The starting design is an antibody Fv against ribosome-binding factor A from a Planctomycetota bacterium. It sits across a helix, the acidic stretch that follows it and a neighbouring strand. Every structure and binding outcome described here is computed, and none is measured.

Target: MGERNNRRPDRKTLQLCKQVQHALTFALPETGSDSLLDAYIDEVQPAPDASRLLVSVRTQGDPLEVMQALHANTSRLRSAVAEAITRRKAPELAFQVL

Starting design: VH: QVQLQESGPGLVKPSETLSLTCTVSGFSVKEYKLHWVRQAPGKGLEWLGVILPGGKTNYNTPFTSRLTISVDTSKNQFSLKLSSVTAADTAVYYCARLRGSYFDHWGQGTLVTVSS VL: EIVLTQSPDFQSVTPKEKVTITCRASQSVKKRLHWYQQKPDQSPKLLIKHASTLESGIPSRFSGSGSGTDFTLTINSLEAEDAATYYCQQILMFIATFGQGTKLEIK

Modelled complex:
């Protein structure tokens, strides 16, 4: 989970988080899950570094359904991130619904 | 209790900037995808753009160089600016809230006329 | 960009008759196709969401069907207050499009 708040990420890692947030924002409505249509990415942060990121999601819908849909679509969402950032290795993604 | 209401000048001169504000109540502008749609007299609905939670925007292709949508969370408002207007921009302008993939609430609309 | 094409553009209709309006999408929108009614000098009003789900407060004479690219709005036993323009709508990748509209008038 994303409890690594005492680390100070460098500028490159923060830029990666912004890029990942953008990619996920556009990928969520394309997963085919209706529960993700009302969800949005609140924040992306290192957990603990650029190899694994915590994605905080908010919704006006049912948080349990959103979490289940995120888990069901993690591979697809990570692929969307990988395509958007043109890296050899996409970061792992952990989700929480606020 | 959910309401959206457009406000702004009804008359704008050619080449100037059309500026409208949508004031919302019953929900926070921070929580929904919020859209502008217009309708020229006697014509159909034309989607202009959206602002997402977090402030990112997406605009209909013909408007990308002229359109700015912004939000003021402290006033619970979002706004439209359309620069370099012509008579072709004369329309009723609507703000609308997206729920899932459909617009569940609309403002009443405000007519903006572009004329010398 | 997904283009929505409605048919017909205009229809003059006798009260109590059945009216059918179609919407064709240029590519699949699955069930994410929605219908609106707009009366003169009013904002659009949601009728049908997700192709076939009636919005609360809408009379049961309205129904919708379809998925993918071909969708239908049906009014069974037309009432005088149903004279309006009807639009279909979809949104994909945060780009919304509307059909060109179908205007219904009473004979």
């Amino acid at each position: 989970m994303g409890e690594r708040n005492n680390r100070r990420p460098d500028r490159k890692t923060l830029q990666l988080c912004k890029q990942v947030q953008h990619a996920l924002t556009f990928a969520l409505p394309e997963t085919g899950s209706d529960s993700l249509l009302d969800a949005y990415i609140d924040e992306v942060q290192p957990a603990p570094d650029a190899s694994r990121l915590l994605v905080s999601v908010r919704t006006q819908g049912d948080p349990l359904e959103v979490m289940q849909a995120l888990h069901a679509n993690t591979s697809r969402l990570r692929s969307a991130v990988a395509e958007a950032i043109t890296r050899r290795k996409a970061p792992e993604l952990a989700f929480q619904v606020l | 209790q959910v309401q959206l209401q457009e406000s702004g000048p009804g008359l704008v001169k050619p080449s100037e900037t059309l500026s409208l504000t949508c004031t919302v109540s019953g929900f926070s502008v921070k929580e929904y995808k919020l859209h502008w749609v217009r309708q020229a007299p006697g014509k159909g609905l034309e989607w202009l753009g959206v602002i997402l939670p977090g402030g990112k925007t997406n605009y209909n292709t013909p408007f990308t160089s002229r359109l700015t949508i912004s939000v003021d969370t402290s006033k619970n408002q979002f706004s439209l600016k359309l620069s370099s207007v012509t008579a072709a921009d004369t329309a009723v302008y609507y703000c609308a809230r997206l729920r899932g993939s459909y617009f569940d609430h609309w403002g009443q609309g405000t007519l903006v006329t572009v004329s010398s | 960009e997904i283009v929505l094409t409605q048919s017909p553009d205009f229809q003059s209709v006798t009260p109590k008759e059945k009216v059918t309006i179609t919407c064709r999408a240029s590519q699949s929108v699955k069930k994410r196709l929605h219908w609106y009614q707009q009366k003169p000098d009013q904002s659009p009003k949601l009728l049908i969401k997700h192709a076939s789900t009636l919005e609360s407060g809408i009379p049961s004479r309205f129904s919708g069907s379809g998925s993918g690219t071909d969708f239908t709005l049906t009014i069974n036993s037309l009432e005088a207050e149903d004279a309006a323009t009807y639009y279909c709508q979809q949104i994909l990748m945060f780009i919304a499009t509307f059909g060109q509209g179908t205007k219904l008038e009473i004979k």

H: and L: mark the antibody's heavy and light chains, and residues without a prefix belong to the target. Numbering runs sequentially along each chain.

In the light chain, L:Arg32 forms a salt bridge with Asp34, while CDR-L3 covers Thr25, Phe26, Pro29 and Glu30. In the heavy chain, H:Arg99 and H:Gly100 hold Asp38, and H:Lys33 hydrogen-bonds to the Leu37 backbone. H:Lys56 reaches His22, H:Pro53 rests on Tyr40, and H:Glu31 and H:Tyr32 lie against Gln60.

L:F94Y is predicted to improve binding greatly, and this design becomes the running best. Both the old and new CDR-L3 rings lie against Thr25, Phe26 and Pro29, where the target helix runs into a loop. Tyrosine adds a hydroxyl, but the unchanged contacts do not explain so large a gain.

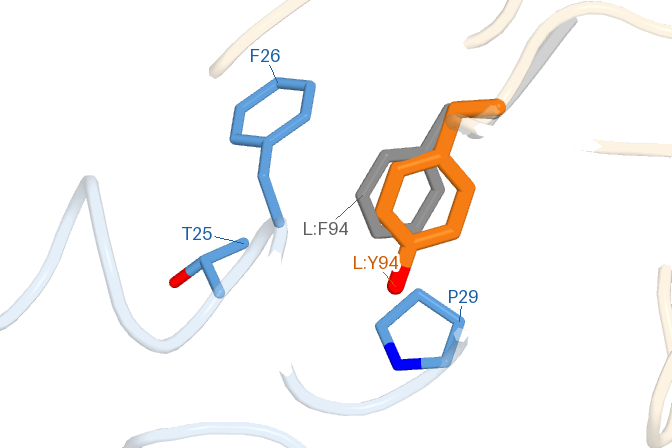
L:F94Y beside Thr25, Phe26 and Pro29, with the old side chain in gray, the new one in orange and target residues in blue. These views use one predicted model apiece and draw its polar contacts as dashes; a bond that most other predictions lack is treated as absent in the text.

Grafting H:E31L onto the running best is predicted to loosen its grip on the target sharply, so the glutamate stays. This CDR-H1 residue touches Gln60 and hydrogen-bonds to it. A leucine side chain cannot make that bond, which may contribute, but the new complex is too uncertain to show its contacts.

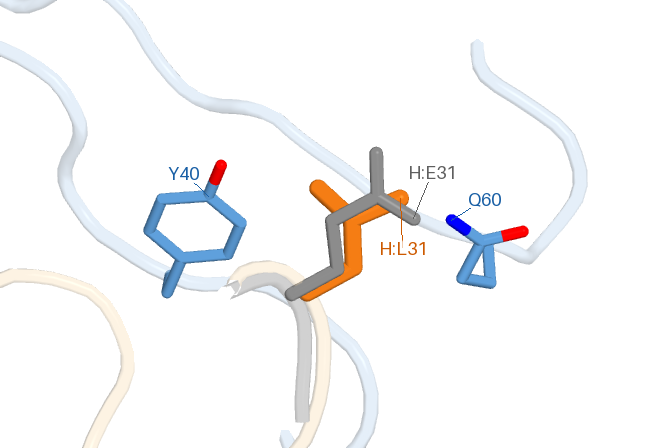
H:E31L with Tyr40 and Gln60.

The binder bearing L:R32V is expected to stick far worse than the running best and is set aside. The CDR-L1 arginine pairs with Asp34, hydrogen-bonds to the Pro29 backbone and leans on Leu37. The valine design cannot be placed reliably, plausibly because a short, neutral side chain supplies neither polar interaction.

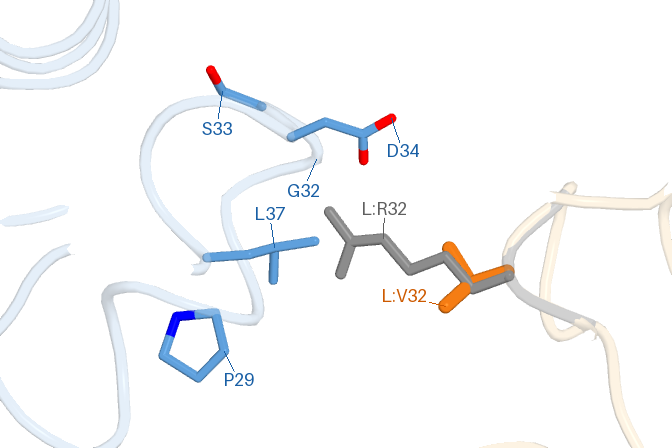
L:R32V laid onto the earlier design's pose, with Pro29, Asp34 and Leu37.

With L:L92K, the design is predicted to bind more strongly than the running best and takes its place. Leucine and lysine both rest against Glu30 from CDR-L3. No salt bridge appears, but a positive charge presumably suits this acidic neighbour better than a hydrocarbon does.

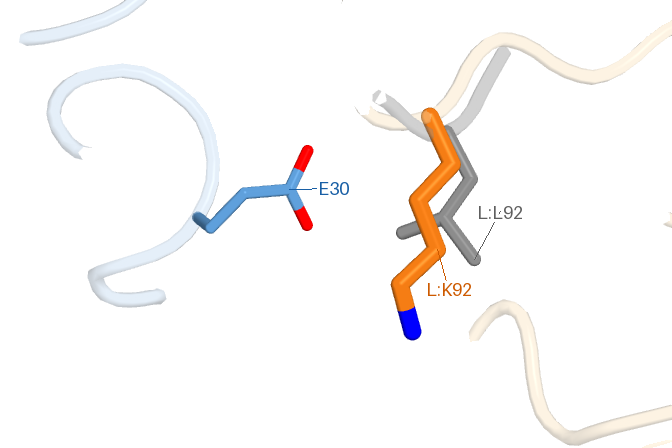
L:L92K next to Glu30.

For L:Y94R, predicted binding deteriorates severely relative to the running best, which keeps its tyrosine. The ring covers Thr25, Phe26 and Pro29, whereas arginine leaves no trustworthy model of the complex. A flexible, charged side chain is probably a poor match for this largely nonpolar patch.

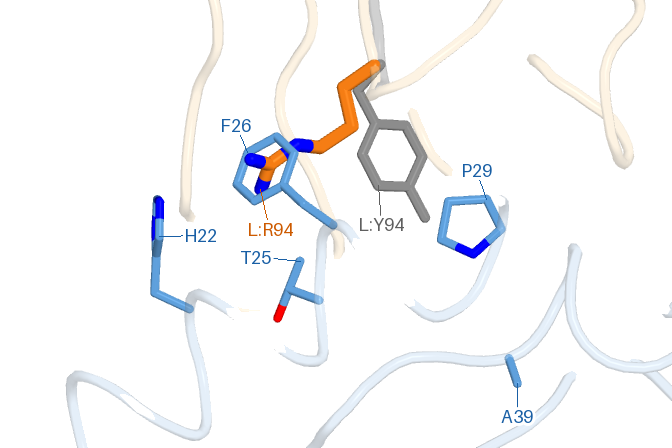
L:Y94R laid onto the earlier design's pose, with Thr25, Phe26 and Pro29.

L:Y94L is expected to impair binding and is not kept. Leucine still meets Thr25 and Phe26 but loses Pro29. The hydrogen bonds from H:Glu31 to Gln60 and from H:Lys33 to the Ala39 backbone also disappear, suggesting that this light-chain position affects how the heavy chain sits.

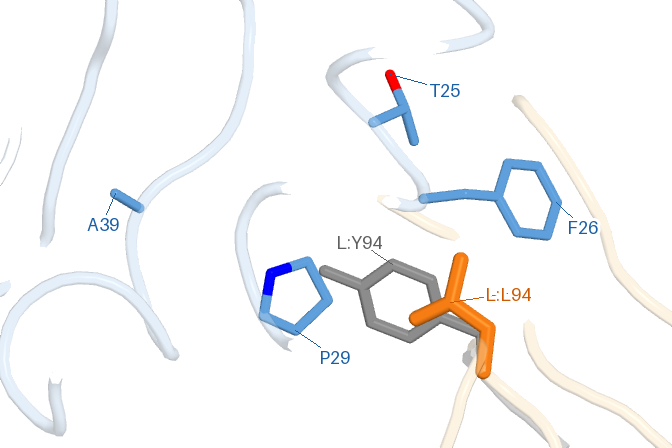
L:Y94L with Thr25, Phe26, Pro29 and Ala39.

Grafting H:K56Y onto the running best improves its modelled grip, and the replacement is carried forward. The CDR-H2 lysine touches only His22, while tyrosine lies along the helix against Gln21, His22, Thr25 and Phe26. H:Leu52 also comes to rest on Phe26, although L:Lys92 eases away from Glu30 and L:Tyr94 from Thr25. Broader coverage of the helix seems to outweigh those losses.

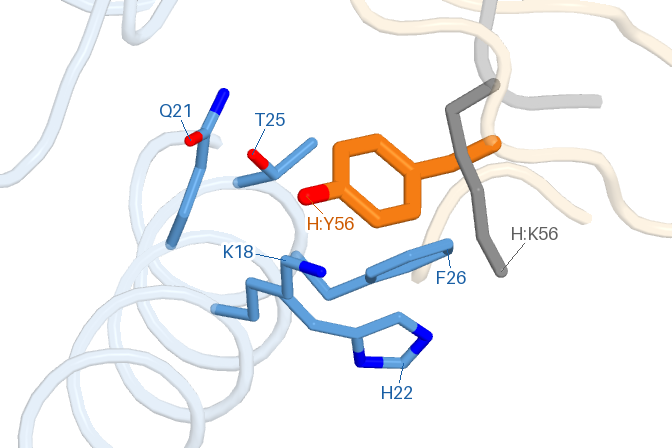
H:K56Y beside Gln21, His22, Thr25 and Phe26.

The binder bearing H:E31S is expected to stick about as well as the running best, which is retained. Serine keeps the contact with Tyr40, adds a hydrogen bond to it and bonds to Gln60 through its own backbone. A negative charge appears unnecessary here.

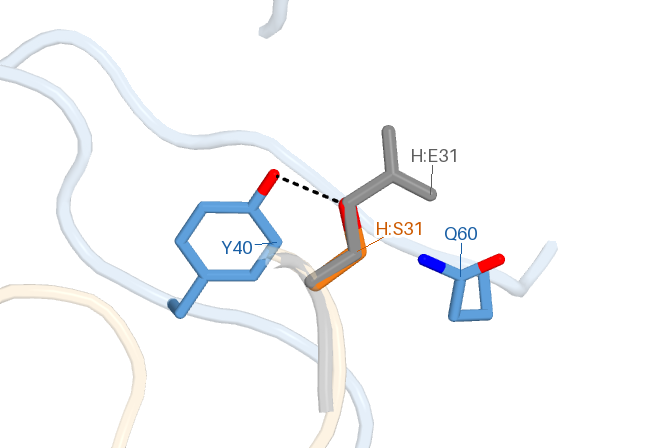
H:E31S with Tyr40 and Gln60.

With L:R32M, the design is computed to bind far more weakly than the running best and is dropped. Methionine only grazes Asp34 and Leu37, and both the salt bridge and the bond to the Pro29 backbone are gone. Taken with valine, this suggests that length cannot substitute for arginine's charged, hydrogen-bonding tip.

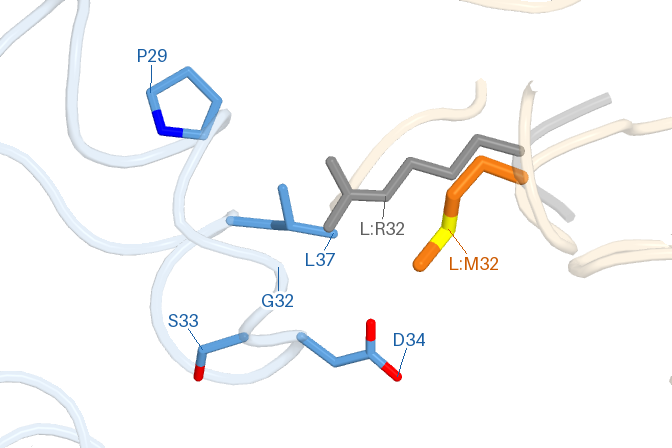
L:R32M with Pro29, Asp34 and Leu37.

For L:Y94I, predicted binding deteriorates, so the running best stands. Isoleucine touches Phe26 and Pro29, just as tyrosine now does. Elsewhere, H:Leu52 gains contact with Thr25 and L:Arg32 bonds to the Gly32 backbone, but H:Lys33 loses its bond to the Ala39 backbone. The leucine design shares that loss, so both aliphatic side chains may shift the antibody unfavourably.

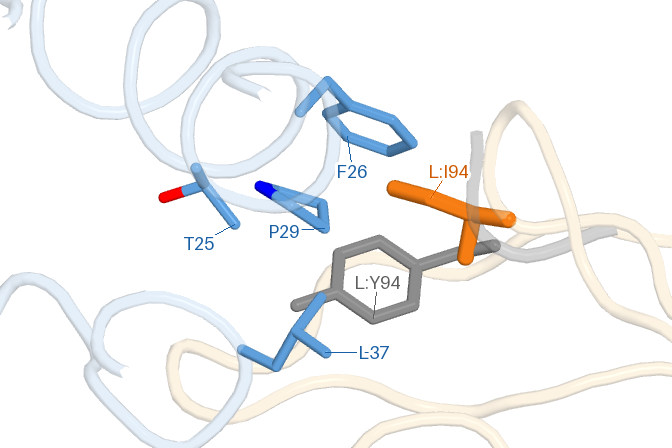
L:Y94I with Thr25, Phe26, Pro29 and Leu37.

L:M93G makes little difference to predicted binding and is not adopted. Glycine gives up methionine's packing against Glu30 but preserves the backbone hydrogen bond to it. The main chain seems to do the useful work at this CDR-L3 position.

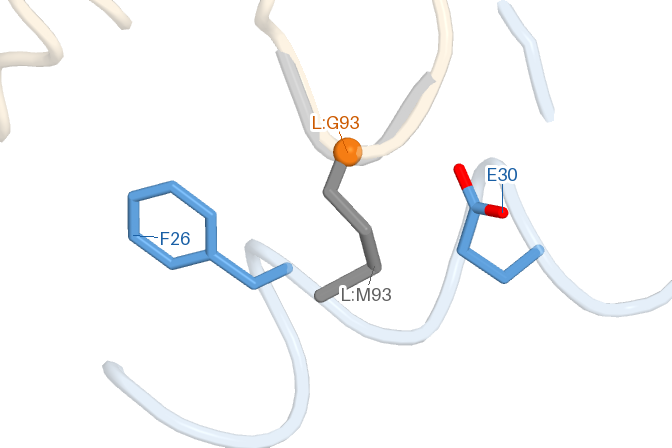
L:M93G with Phe26 and Glu30.

Grafting H:Y32F onto the running best leaves its predicted grip essentially unchanged, and the tyrosine stays. The CDR-H1 ring still rests on Gln60, but removing the hydroxyl removes its hydrogen bond. That bond apparently adds little, perhaps because water can satisfy the glutamine equally well.

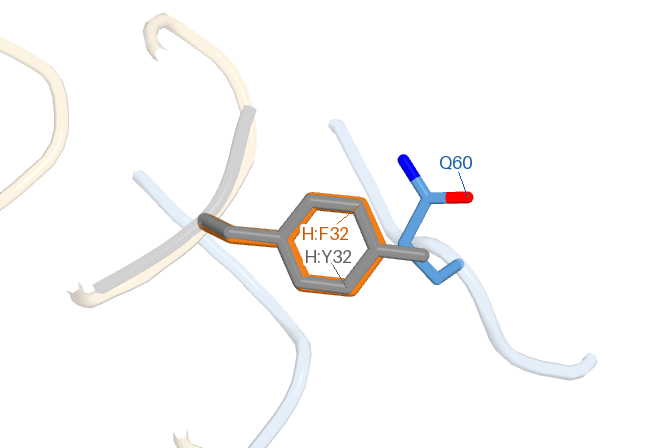
H:Y32F next to Gln60.

The binder bearing H:N58M is modelled as sticking about as well as the running best and does not replace it. Either side chain reaches Phe26 from CDR-H2. H:Arg99 gains packing against Asp38 and a bond to the Gln60 backbone, and L:Tyr94 bonds to the Thr25 backbone, yet these additions bring no clear benefit.

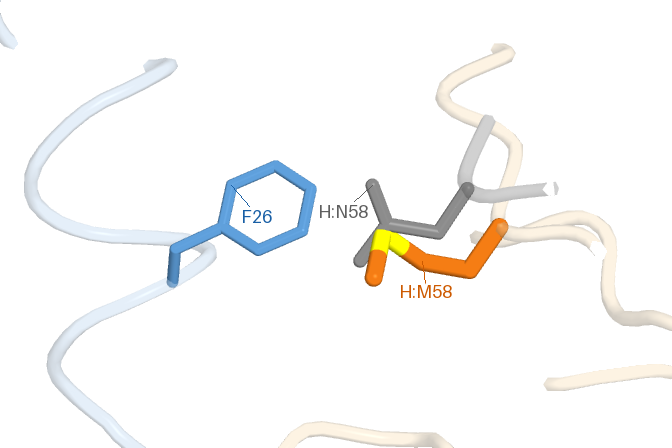
H:N58M next to Phe26.

With H:E31R, the design is predicted to bind about as strongly as the running best, so the glutamate remains. Arginine still lies against Tyr40 and hydrogen-bonds to Gln60 through its own backbone. It also brings a positive charge close to the target's Arg58, but any repulsion seems small or offset.

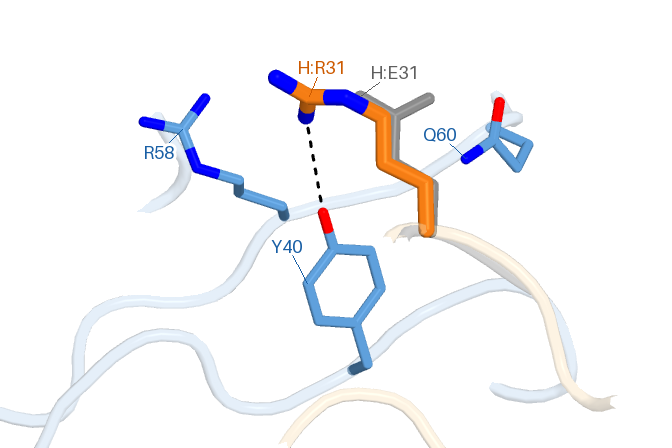
H:E31R with Tyr40, Arg58 and Gln60.

For H:Y56G, computed binding deteriorates relative to the running best, and the design is discarded. Tyrosine spans Gln21, His22, Thr25 and Phe26, whereas glycine makes no lasting contact with the target. This supports the idea that side-chain packing on the helix matters.

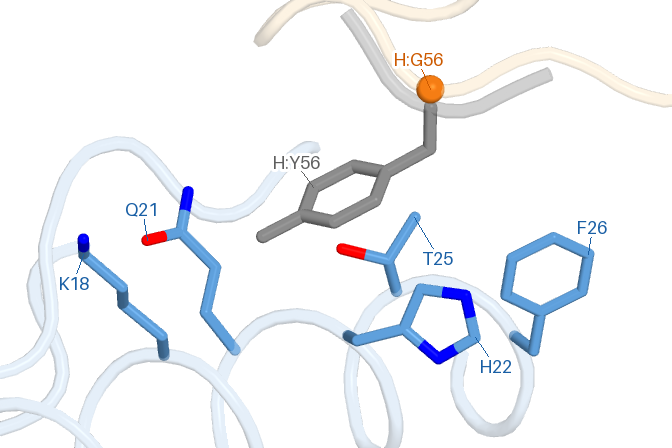
H:Y56G beside Gln21, His22, Thr25 and Phe26.

L:K92R is predicted to make no real difference to binding, and the lysine is kept. Lysine by now only brushes Glu30, while arginine forms a salt bridge with it. Positive charge in the vicinity may be enough, with little extra to gain from direct pairing.

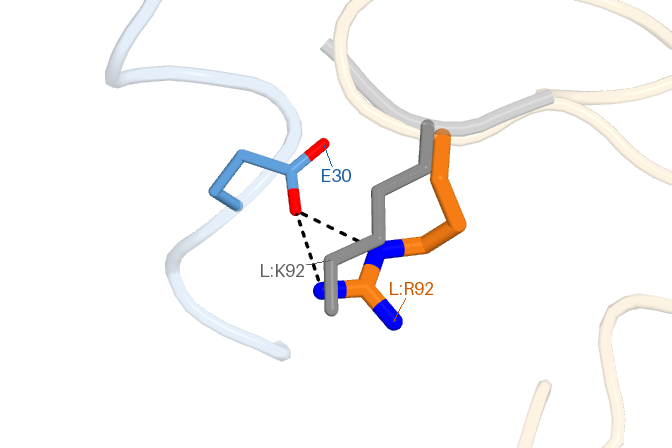
L:K92R next to Glu30.

Grafting H:Y56D onto the running best leaves its expected grip about the same, so the tyrosine remains. Aspartate loses Gln21 and Thr25 but still touches His22 and Phe26, and it adds a hydrogen bond to His22. A ring is apparently optional: tyrosine and aspartate both engage His22 and Phe26 together, which neither lysine nor glycine does.

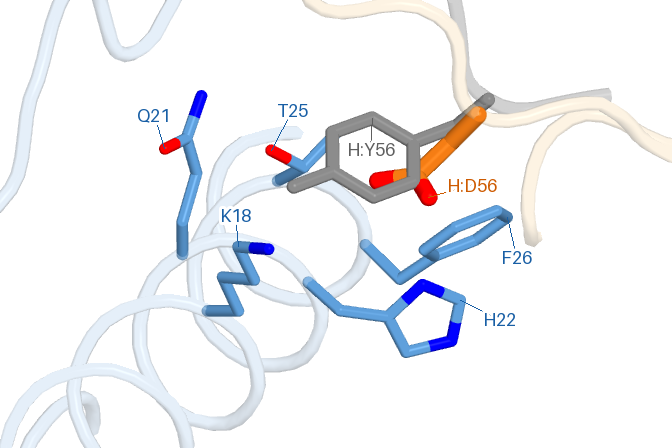
H:Y56D beside Gln21, His22, Thr25 and Phe26.

The best design of the series is H:K56Y + L:L92K + L:F94Y. It is predicted to bind far better than the starting design, and its interface is modelled with confidence.

Final design: VH: QVQLQESGPGLVKPSETLSLTCTVSGFSVKEYKLHWVRQAPGKGLEWLGVILPGGYTNYNTPFTSRLTISVDTSKNQFSLKLSSVTAADTAVYYCARLRGSYFDHWGQGTLVTVSS VL: EIVLTQSPDFQSVTPKEKVTITCRASQSVKKRLHWYQQKPDQSPKLLIKHASTLESGIPSRFSGSGSGTDFTLTINSLEAEDAATYYCQQIKMYIATFGQGTKLEIK

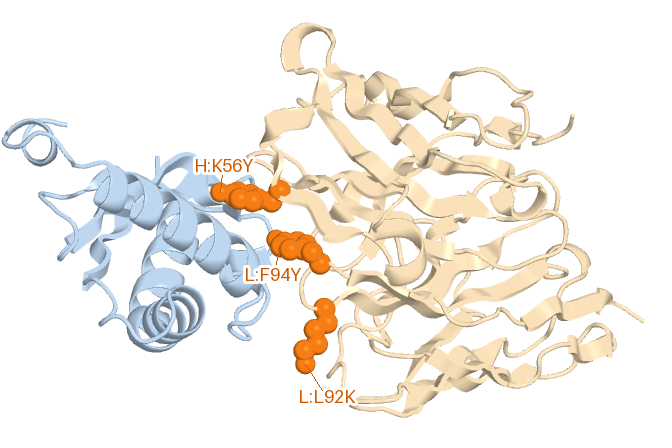
The whole final complex, with the target in pale blue, the binder in pale orange and the side chains that differ from the start as orange spheres.

Against this target, the predictions most strongly favour L:Arg32, which engages Asp34 and the Pro29 backbone, and L:Tyr94, which covers Phe26 and Pro29. They also favour a side chain at H:56 that meets both His22 and Phe26, either tyrosine or aspartate, and lysine or arginine at L:92 near Glu30. H:Lys33, H:Arg99 and H:Gly100 hold the stretch from Leu37 to Ala39 in the model, though no replacement tests them.

There is more freedom at H:31, which accepts glutamate, serine or arginine, and the models also tolerate phenylalanine at H:32, methionine at H:58 and glycine at L:93. The predictions argue against nonpolar replacements at L:32, leucine at H:31 or L:92, and lysine or glycine at H:56. At L:94 they disfavour every alternative to tyrosine tried, even phenylalanine.